A phenylalanine on one of the target's helices lies against a tryptophan of the starting nanobody, amid a mix of greasy and charged side chains. The target is a stress-response A/B barrel domain-containing protein from Umbelopsis. Every structure here is predicted, and every verdict on binding is computed from those structures, never measured.

Target: MTVVHVVLVKFKAEVGEAMKQELCNKVVSLKDVIPGIIKASAGKNFSDRSKGFEWGWVFEHTSKKDLDDYAVHPAHQEFVKLLGNYRTDILAFDYEI

Starting nanobody: QVQLVESGGGSVQAGGSLRLSCAASGSLPNVLIEGWYRQAPGKQRELVAAIWNNIVTVYADFVKGRFTISRDNAKNTVYLQMNSLKPEDTAVYYCKASLYIIGEPGGQPDYWGQGTQVTVSS

The predicted pose of the binder on its target:
């Protein structure tokens, strides 16, 4: 079963748009170094029903196991550490398709 | 515009070693990924090893400690040291660089070398 992994983030007030885009480009690039990622996209919210979440990304993984392996992968761990310097809140939502 | 040139491929008996080099002909600002991928006949191109965000080295599971990726910043060159080679390592090896341009959504084009053949005989 393909897994969809949705992440939404809020950023600290002082973080500029260029840095937010850089973080999104970095997270999407993980698809090229971590196995089991079918698709990855990221972008800025344009709707008014987001409860303050500004940016997000969506990954498709080949299985729940591949999502688990992604979560502990060293490149992902380094990205999470980097993101932690800039975000104030994070929400993850996962489902099968 | 960046050009990537691989060298160091060739033929070797099983158990032998090779060192691949990937020299970049231009500046590599804002590099996200530098790495090696391979493609065997009838198979899809697959990751071998990469350096992500200049920080994290990543290896495919089949490497099992046999290969080491490294970078010489002064020479603008990425290396793949391949030890304990097996016949199943036979493939064309490609180097890759993925760049980030500040302010550009959706990432950057990938740059690929032309490939270098590695052949491992029993």

Numbering runs sequentially along each chain, without an antibody scheme. All swaps are in the binder, and each step is compared with the baseline, the best design so far.

Problem: If I introduce p.Tyr100Arg/p.Glu104Asp, does predicted binding go down?

Solution: Yes, it drops. In CDR3, Arg100 trades tyrosine's hydrogen bond to the target's Glu22 backbone for a salt bridge with that residue, but repulsion from the target's nearby Lys26 may offset this. Position 104 also loses its backbone hydrogen bond to the target's Asn25.

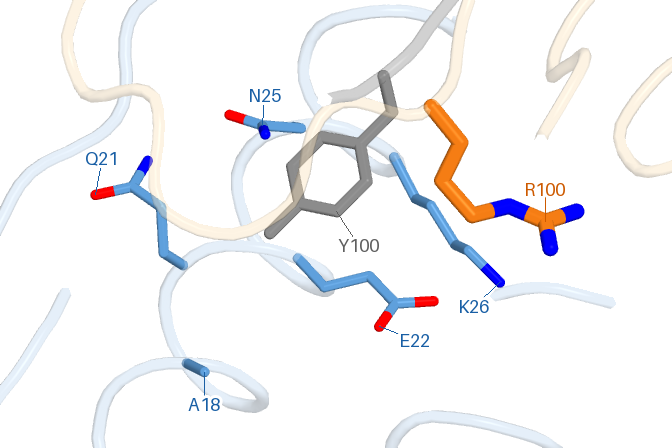
Here p.Tyr100Arg appears near target Glu22, Asn25 and Lys26, with the old side chain gray, the new orange and target residues blue. These views use one predicted model apiece and draw its polar contacts as dashes; the description keeps to bonds found in a majority of the models.

Problem: Is predicted binding diminished in the p.Asn53Gly/p.Lys96Ser/p.Pro105Val variant?

Solution: Yes, greatly, and no reliable complex emerges. Glycine cannot supply Asn53's hydrogen bond from CDR2 to target Lys26, nor serine Lys96's salt bridge with target Asp32. Pro105 only grazes the target but may shape CDR3.

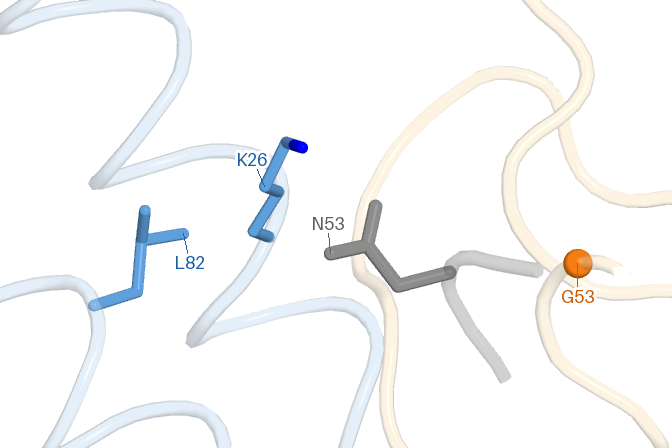
The p.Asn53Gly swap, overlaid on the earlier pose, near target Lys26 and Leu82.

Problem: Would p.Ile33Lys/p.Pro105Thr disrupt modelled binding?

Solution: Yes, severely, leaving the placement uncertain. Ile33 in CDR1 rests on target Ser29, Asp32 and Val33, and a long, charged lysine probably fits poorly against that valine. Losing the peripheral proline may also contribute.

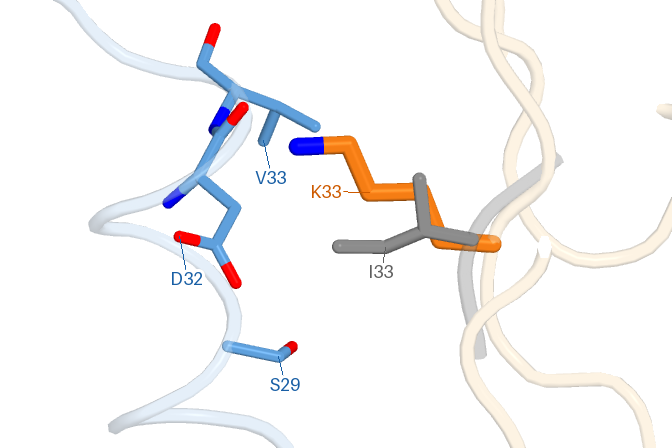
The p.Ile33Lys swap, overlaid on the earlier pose, near target Ser29, Asp32 and Val33.

Problem: Does p.Leu32Tyr/p.Ala50Ser/p.Gly107Asp make this a weaker predicted binder?

Solution: Yes, far weaker, with no trustworthy pose. The binder's Leu32 leans on target Lys26, where tyrosine may be too bulky. Ala50 and Gly107 merely brush target Val33 and Asn25, respectively, so the cause stays open.

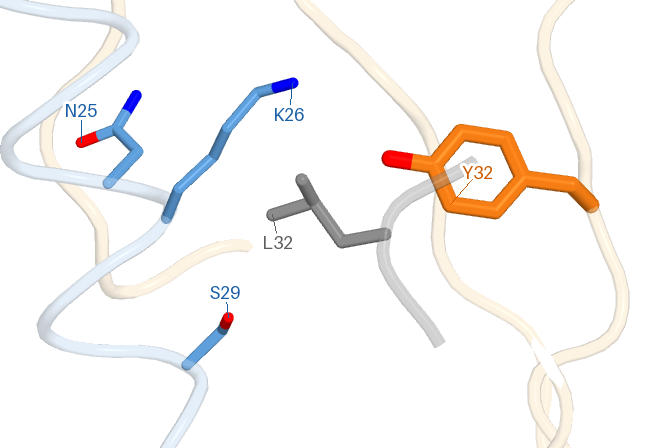
The p.Leu32Tyr swap, overlaid on the earlier pose, near target Asn25, Lys26 and Ser29.

Problem: If I introduce p.Val58Ile/p.Ile101Leu/p.Ile102Val, does computed binding go down?

Solution: No, it goes up, and this becomes the baseline. Ile58 keeps valine's contacts with target Val33 and His73. As the pose shifts, the previously loose CDR3 pair engages: Leu101 meets target Gln21, while Val102 touches target Val28 and makes backbone hydrogen bonds to Gln21 and Asn25. Tyr100 adds hydrogen bonds to target Asn25 and Asp32. These gains seem to outweigh lost contacts from the binder's Tyr37, Leu47 and Trp52.

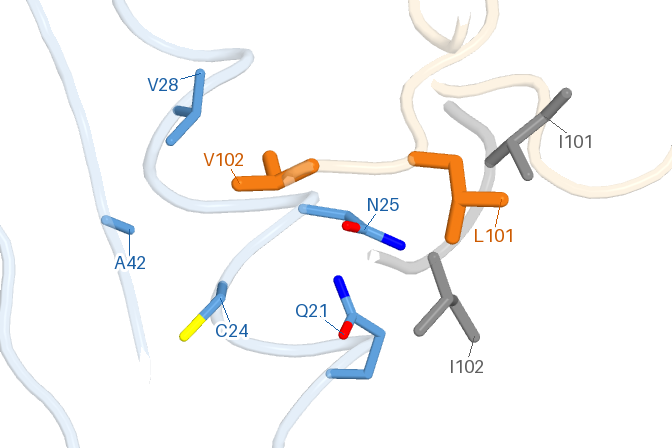
The p.Ile101Leu/p.Ile102Val swaps near target Gln21, Asn25 and Val28, with the old binder overlaid on the new pose.

Problem: Is modelled binding diminished in the p.Asn53Ile/p.Leu101Pro variant?

Solution: Yes, diminished. Ile53 still touches target Lys26 but lacks asparagine's hydrogen-bonding amide. Pro101 lets go of target Gln21, and in the altered pose Tyr100 loses its backbone bond to target Asn25. Either swap could be responsible.

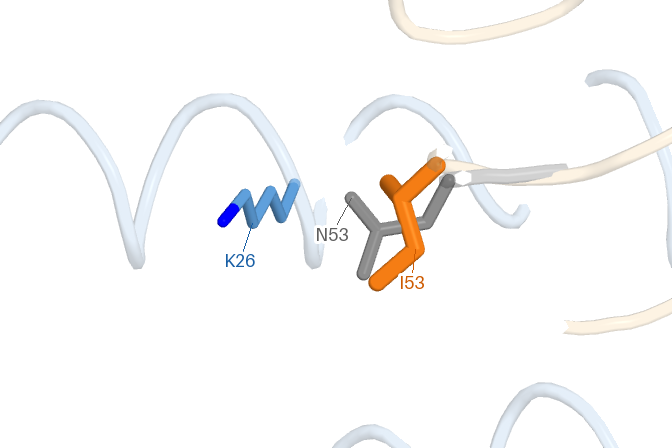
The p.Asn53Ile swap beside target Lys26.

Problem: Would p.Ile33Arg/p.Val102Ser disrupt predicted binding?

Solution: Yes, drastically, and the model finds no dependable arrangement. Arginine, like lysine earlier, puts a long cation where isoleucine meets target Val33. Serine could keep Val102's backbone bonds but offers less nonpolar surface to target Val28.

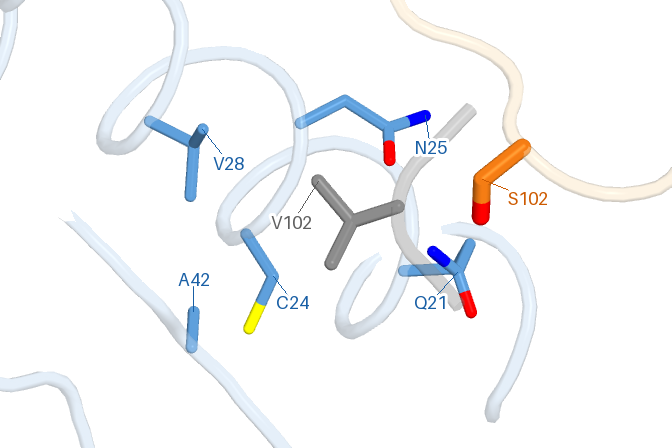
The p.Val102Ser swap, overlaid on the earlier pose, near target Gln21, Asn25 and Val28.

Problem: Does p.Thr57Lys/p.Pro109Ile make this a weaker binder in the model?

Solution: No, a stronger one, and both swaps join the baseline. Neither position holds a lasting target contact, before or after. However, the binder's Gln108 gains hydrogen bonds to target Lys31 and Asp32, while its Ile33 leaves Asp32. Removing the neighboring proline may free Gln108, though that is only an inference.

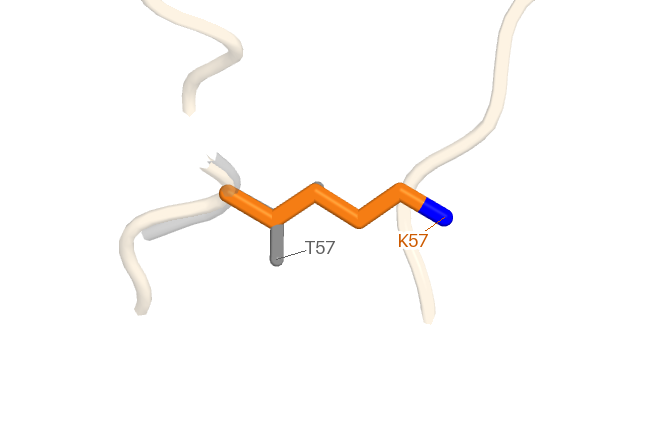
The p.Thr57Lys swap, with no target residue close enough to draw.

Problem: If I introduce p.Ile58Phe/p.Tyr100Phe, does expected binding go down?

Solution: Yes, it drops. Phe58 adds target Ala75 to isoleucine's contacts, and Phe100 adds packing on target Val28 and Asp32. But without tyrosine's hydroxyl, the hydrogen bond to Asp32 disappears, a loss the extra packing may not repay.

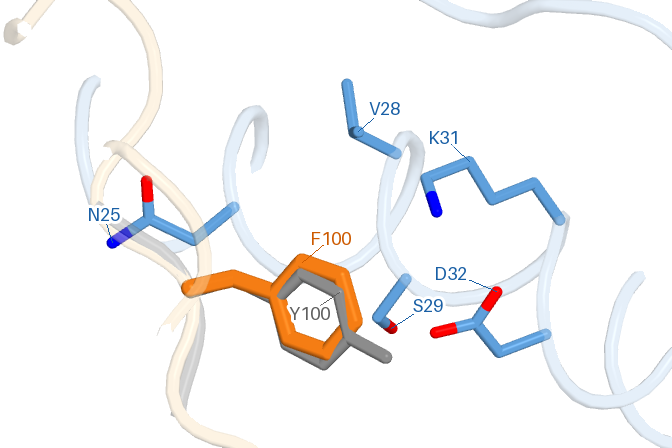
The p.Tyr100Phe swap near target Asn25, Val28, Ser29 and Asp32.

Problem: Is computed binding diminished in the p.Val56Phe/p.Tyr100Lys variant?

Solution: Yes, sharply, with no convincing pose. Val56 in CDR2 nestles against target Pro74, Ala75 and Glu78, where a ring may not fit. Lys100 gives up the ring that lies along target Asn25 and Ser29.

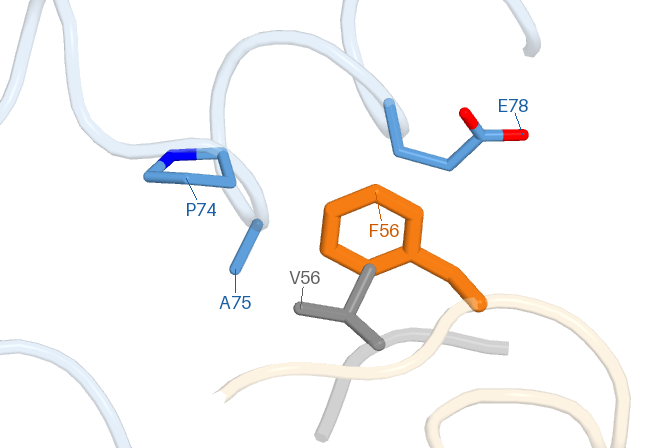
The p.Val56Phe swap near target Pro74, Ala75 and Glu78.

Problem: Would p.Trp52Tyr/p.Ile55Tyr/p.Val102Tyr disrupt binding in the prediction?

Solution: Yes, heavily, and the binder cannot be placed with confidence. Trp52 spans target Lys26, Leu30, Val33, Ala75 and Phe79 and hydrogen-bonds to Ser29, a reach tyrosine probably cannot match. The other tyrosines might crowd target Glu78 and Val28, where Ile55 and Val102 sit.

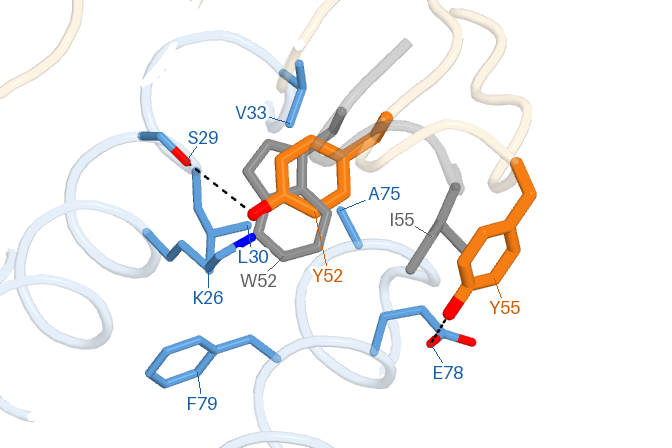
The p.Trp52Tyr/p.Ile55Tyr swaps, with target Ser29, Leu30, Val33, Glu78 and Phe79.

Problem: Does p.Ile33Val/p.Leu101Tyr make this a weaker predicted binder?

Solution: No, a stronger one, which becomes the baseline. The binder's smaller Val33 keeps its nonpolar contact with target Val33 but leaves Ser29. Tyr101 has no stable contact, and leucine had little. The pose moves, and Tyr100 exchanges its backbone bond to target Asn25 for packing and a hydrogen bond with Glu22. Yet Ile58 loses target His73, and the binder's Asp110 nears the like-charged target Asp32, so contacts only partly explain the gain.

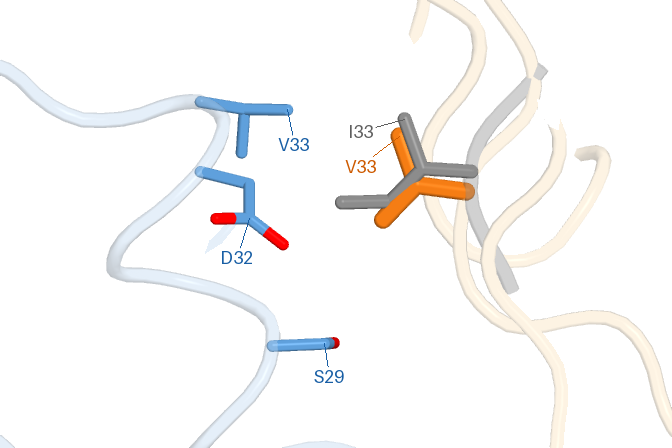
The p.Ile33Val swap near target Ser29, Asp32 and Val33.

Problem: If I introduce p.Asn53Lys/p.Tyr100Arg, does modelled binding go down?

Solution: Yes, it plunges, and no credible complex remains. Asn53 hydrogen-bonds to target Lys26, and Tyr100 to neighboring Glu22. Both replacements would bring positive charge near that lysine, plausibly causing repulsion.

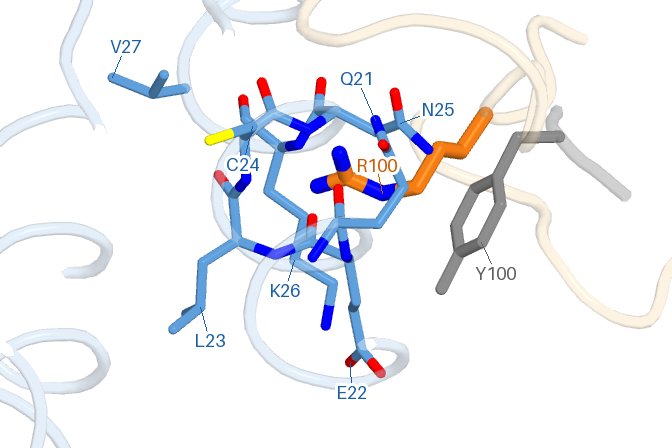
The p.Tyr100Arg swap, overlaid on the earlier pose, near target Glu22, Asn25 and Lys26.

Problem: Is expected binding diminished in the p.Ile58Arg/p.Tyr100Ser variant?

Solution: Yes, greatly. Arg58 keeps target Val33 and reaches Pro35, bringing charge to a nonpolar spot. Ser100 hydrogen-bonds to target Glu22 and Asn25 but lacks tyrosine's packing. The binder's Trp52 and Asn53 also stop packing against target Lys26, so the new polar bonds appear to be poor compensation.

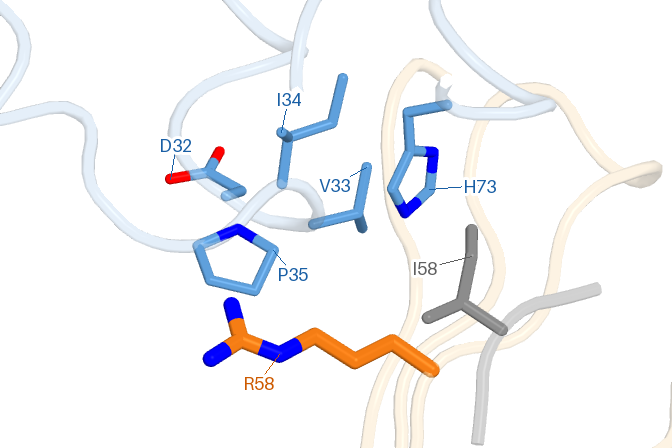
The p.Ile58Arg swap near target Val33, Pro35 and His73.

Problem: Would p.Ile58Gln/p.Tyr100Asn disrupt computed binding?

Solution: Yes, it suffers. Gln58 retains target Val33 and adds a hydrogen bond to His73. Asn100 bonds to target Asn25 but abandons Glu22. Even with Asp110's repulsion relieved, amides seem not to replace isoleucine's greasy surface and tyrosine's ring.

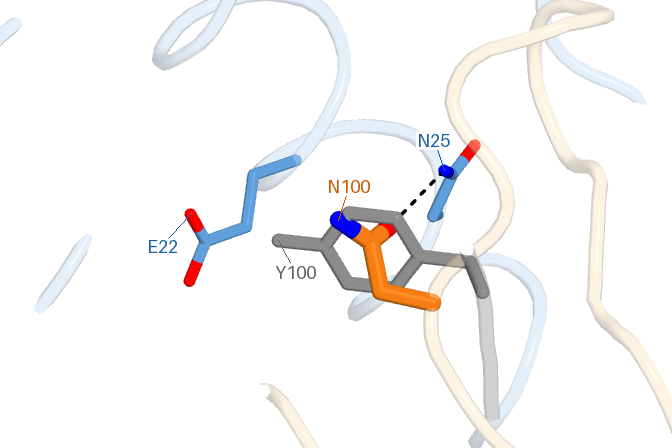
The p.Tyr100Asn swap near target Glu22 and Asn25.

Problem: Does p.Ile55Leu/p.Ile58Ser/p.Lys96Arg make this a weaker binder in the model?

Solution: Yes, weaker. Arg96 forms a salt bridge with target Asp32, which lysine now only skims. But Leu55 nearly loses target Glu78, and Ser58 trades packing on target Val33 for a hydrogen bond to its backbone. The lost packing probably dominates.

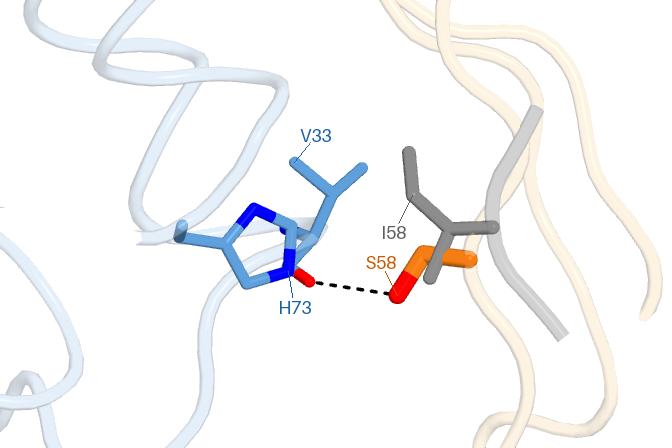
The p.Ile58Ser swap near target Val33 and His73.

The best design carries p.Ile33Val/p.Thr57Lys/p.Val58Ile/p.Ile101Tyr/p.Ile102Val/p.Pro109Ile. It is predicted to bind far better than the start, through a confidently modelled interface.

Final nanobody: QVQLVESGGGSVQAGGSLRLSCAASGSLPNVLVEGWYRQAPGKQRELVAAIWNNIVKIYADFVKGRFTISRDNAKNTVYLQMNSLKPEDTAVYYCKASLYYVGEPGGQIDYWGQGTQVTVSS

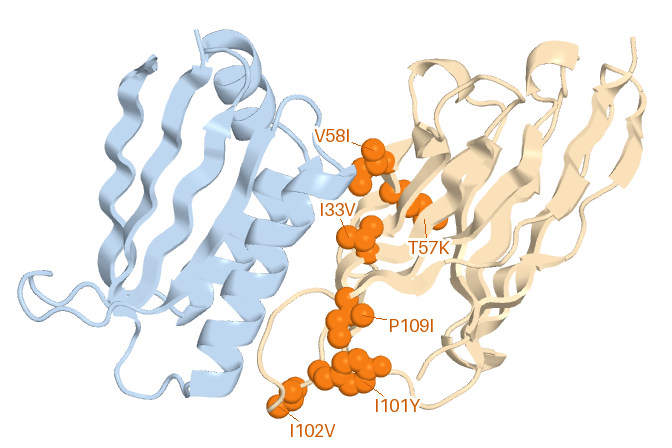
The final complex, with the target pale blue, the binder pale orange and side chains differing from the start as orange spheres.

Swaps always come in groups here, so lessons about single positions are inferences. The predictions favor a large aromatic, Trp52, spanning target Leu30, Val33, Ala75 and Phe79 and bonding to Ser29. Around it they favor aliphatic side chains: the binder's Val33 and Ile58 on target Val33, Leu32 on Lys26, and Ile55 and Val56 along the helix bearing Glu78.

For polar partners, they favor neutral groups: Asn53 for target Lys26, Gln108 for target Asp32, and Tyr100, which offers both a ring and a hydroxyl, near target Glu22 and Asn25. They argue against positive charge at binder positions 33, 53, 58 and 100, rings at 32, 55, 56 and 58, and giving up snug packing just to add a hydrogen bond or salt bridge.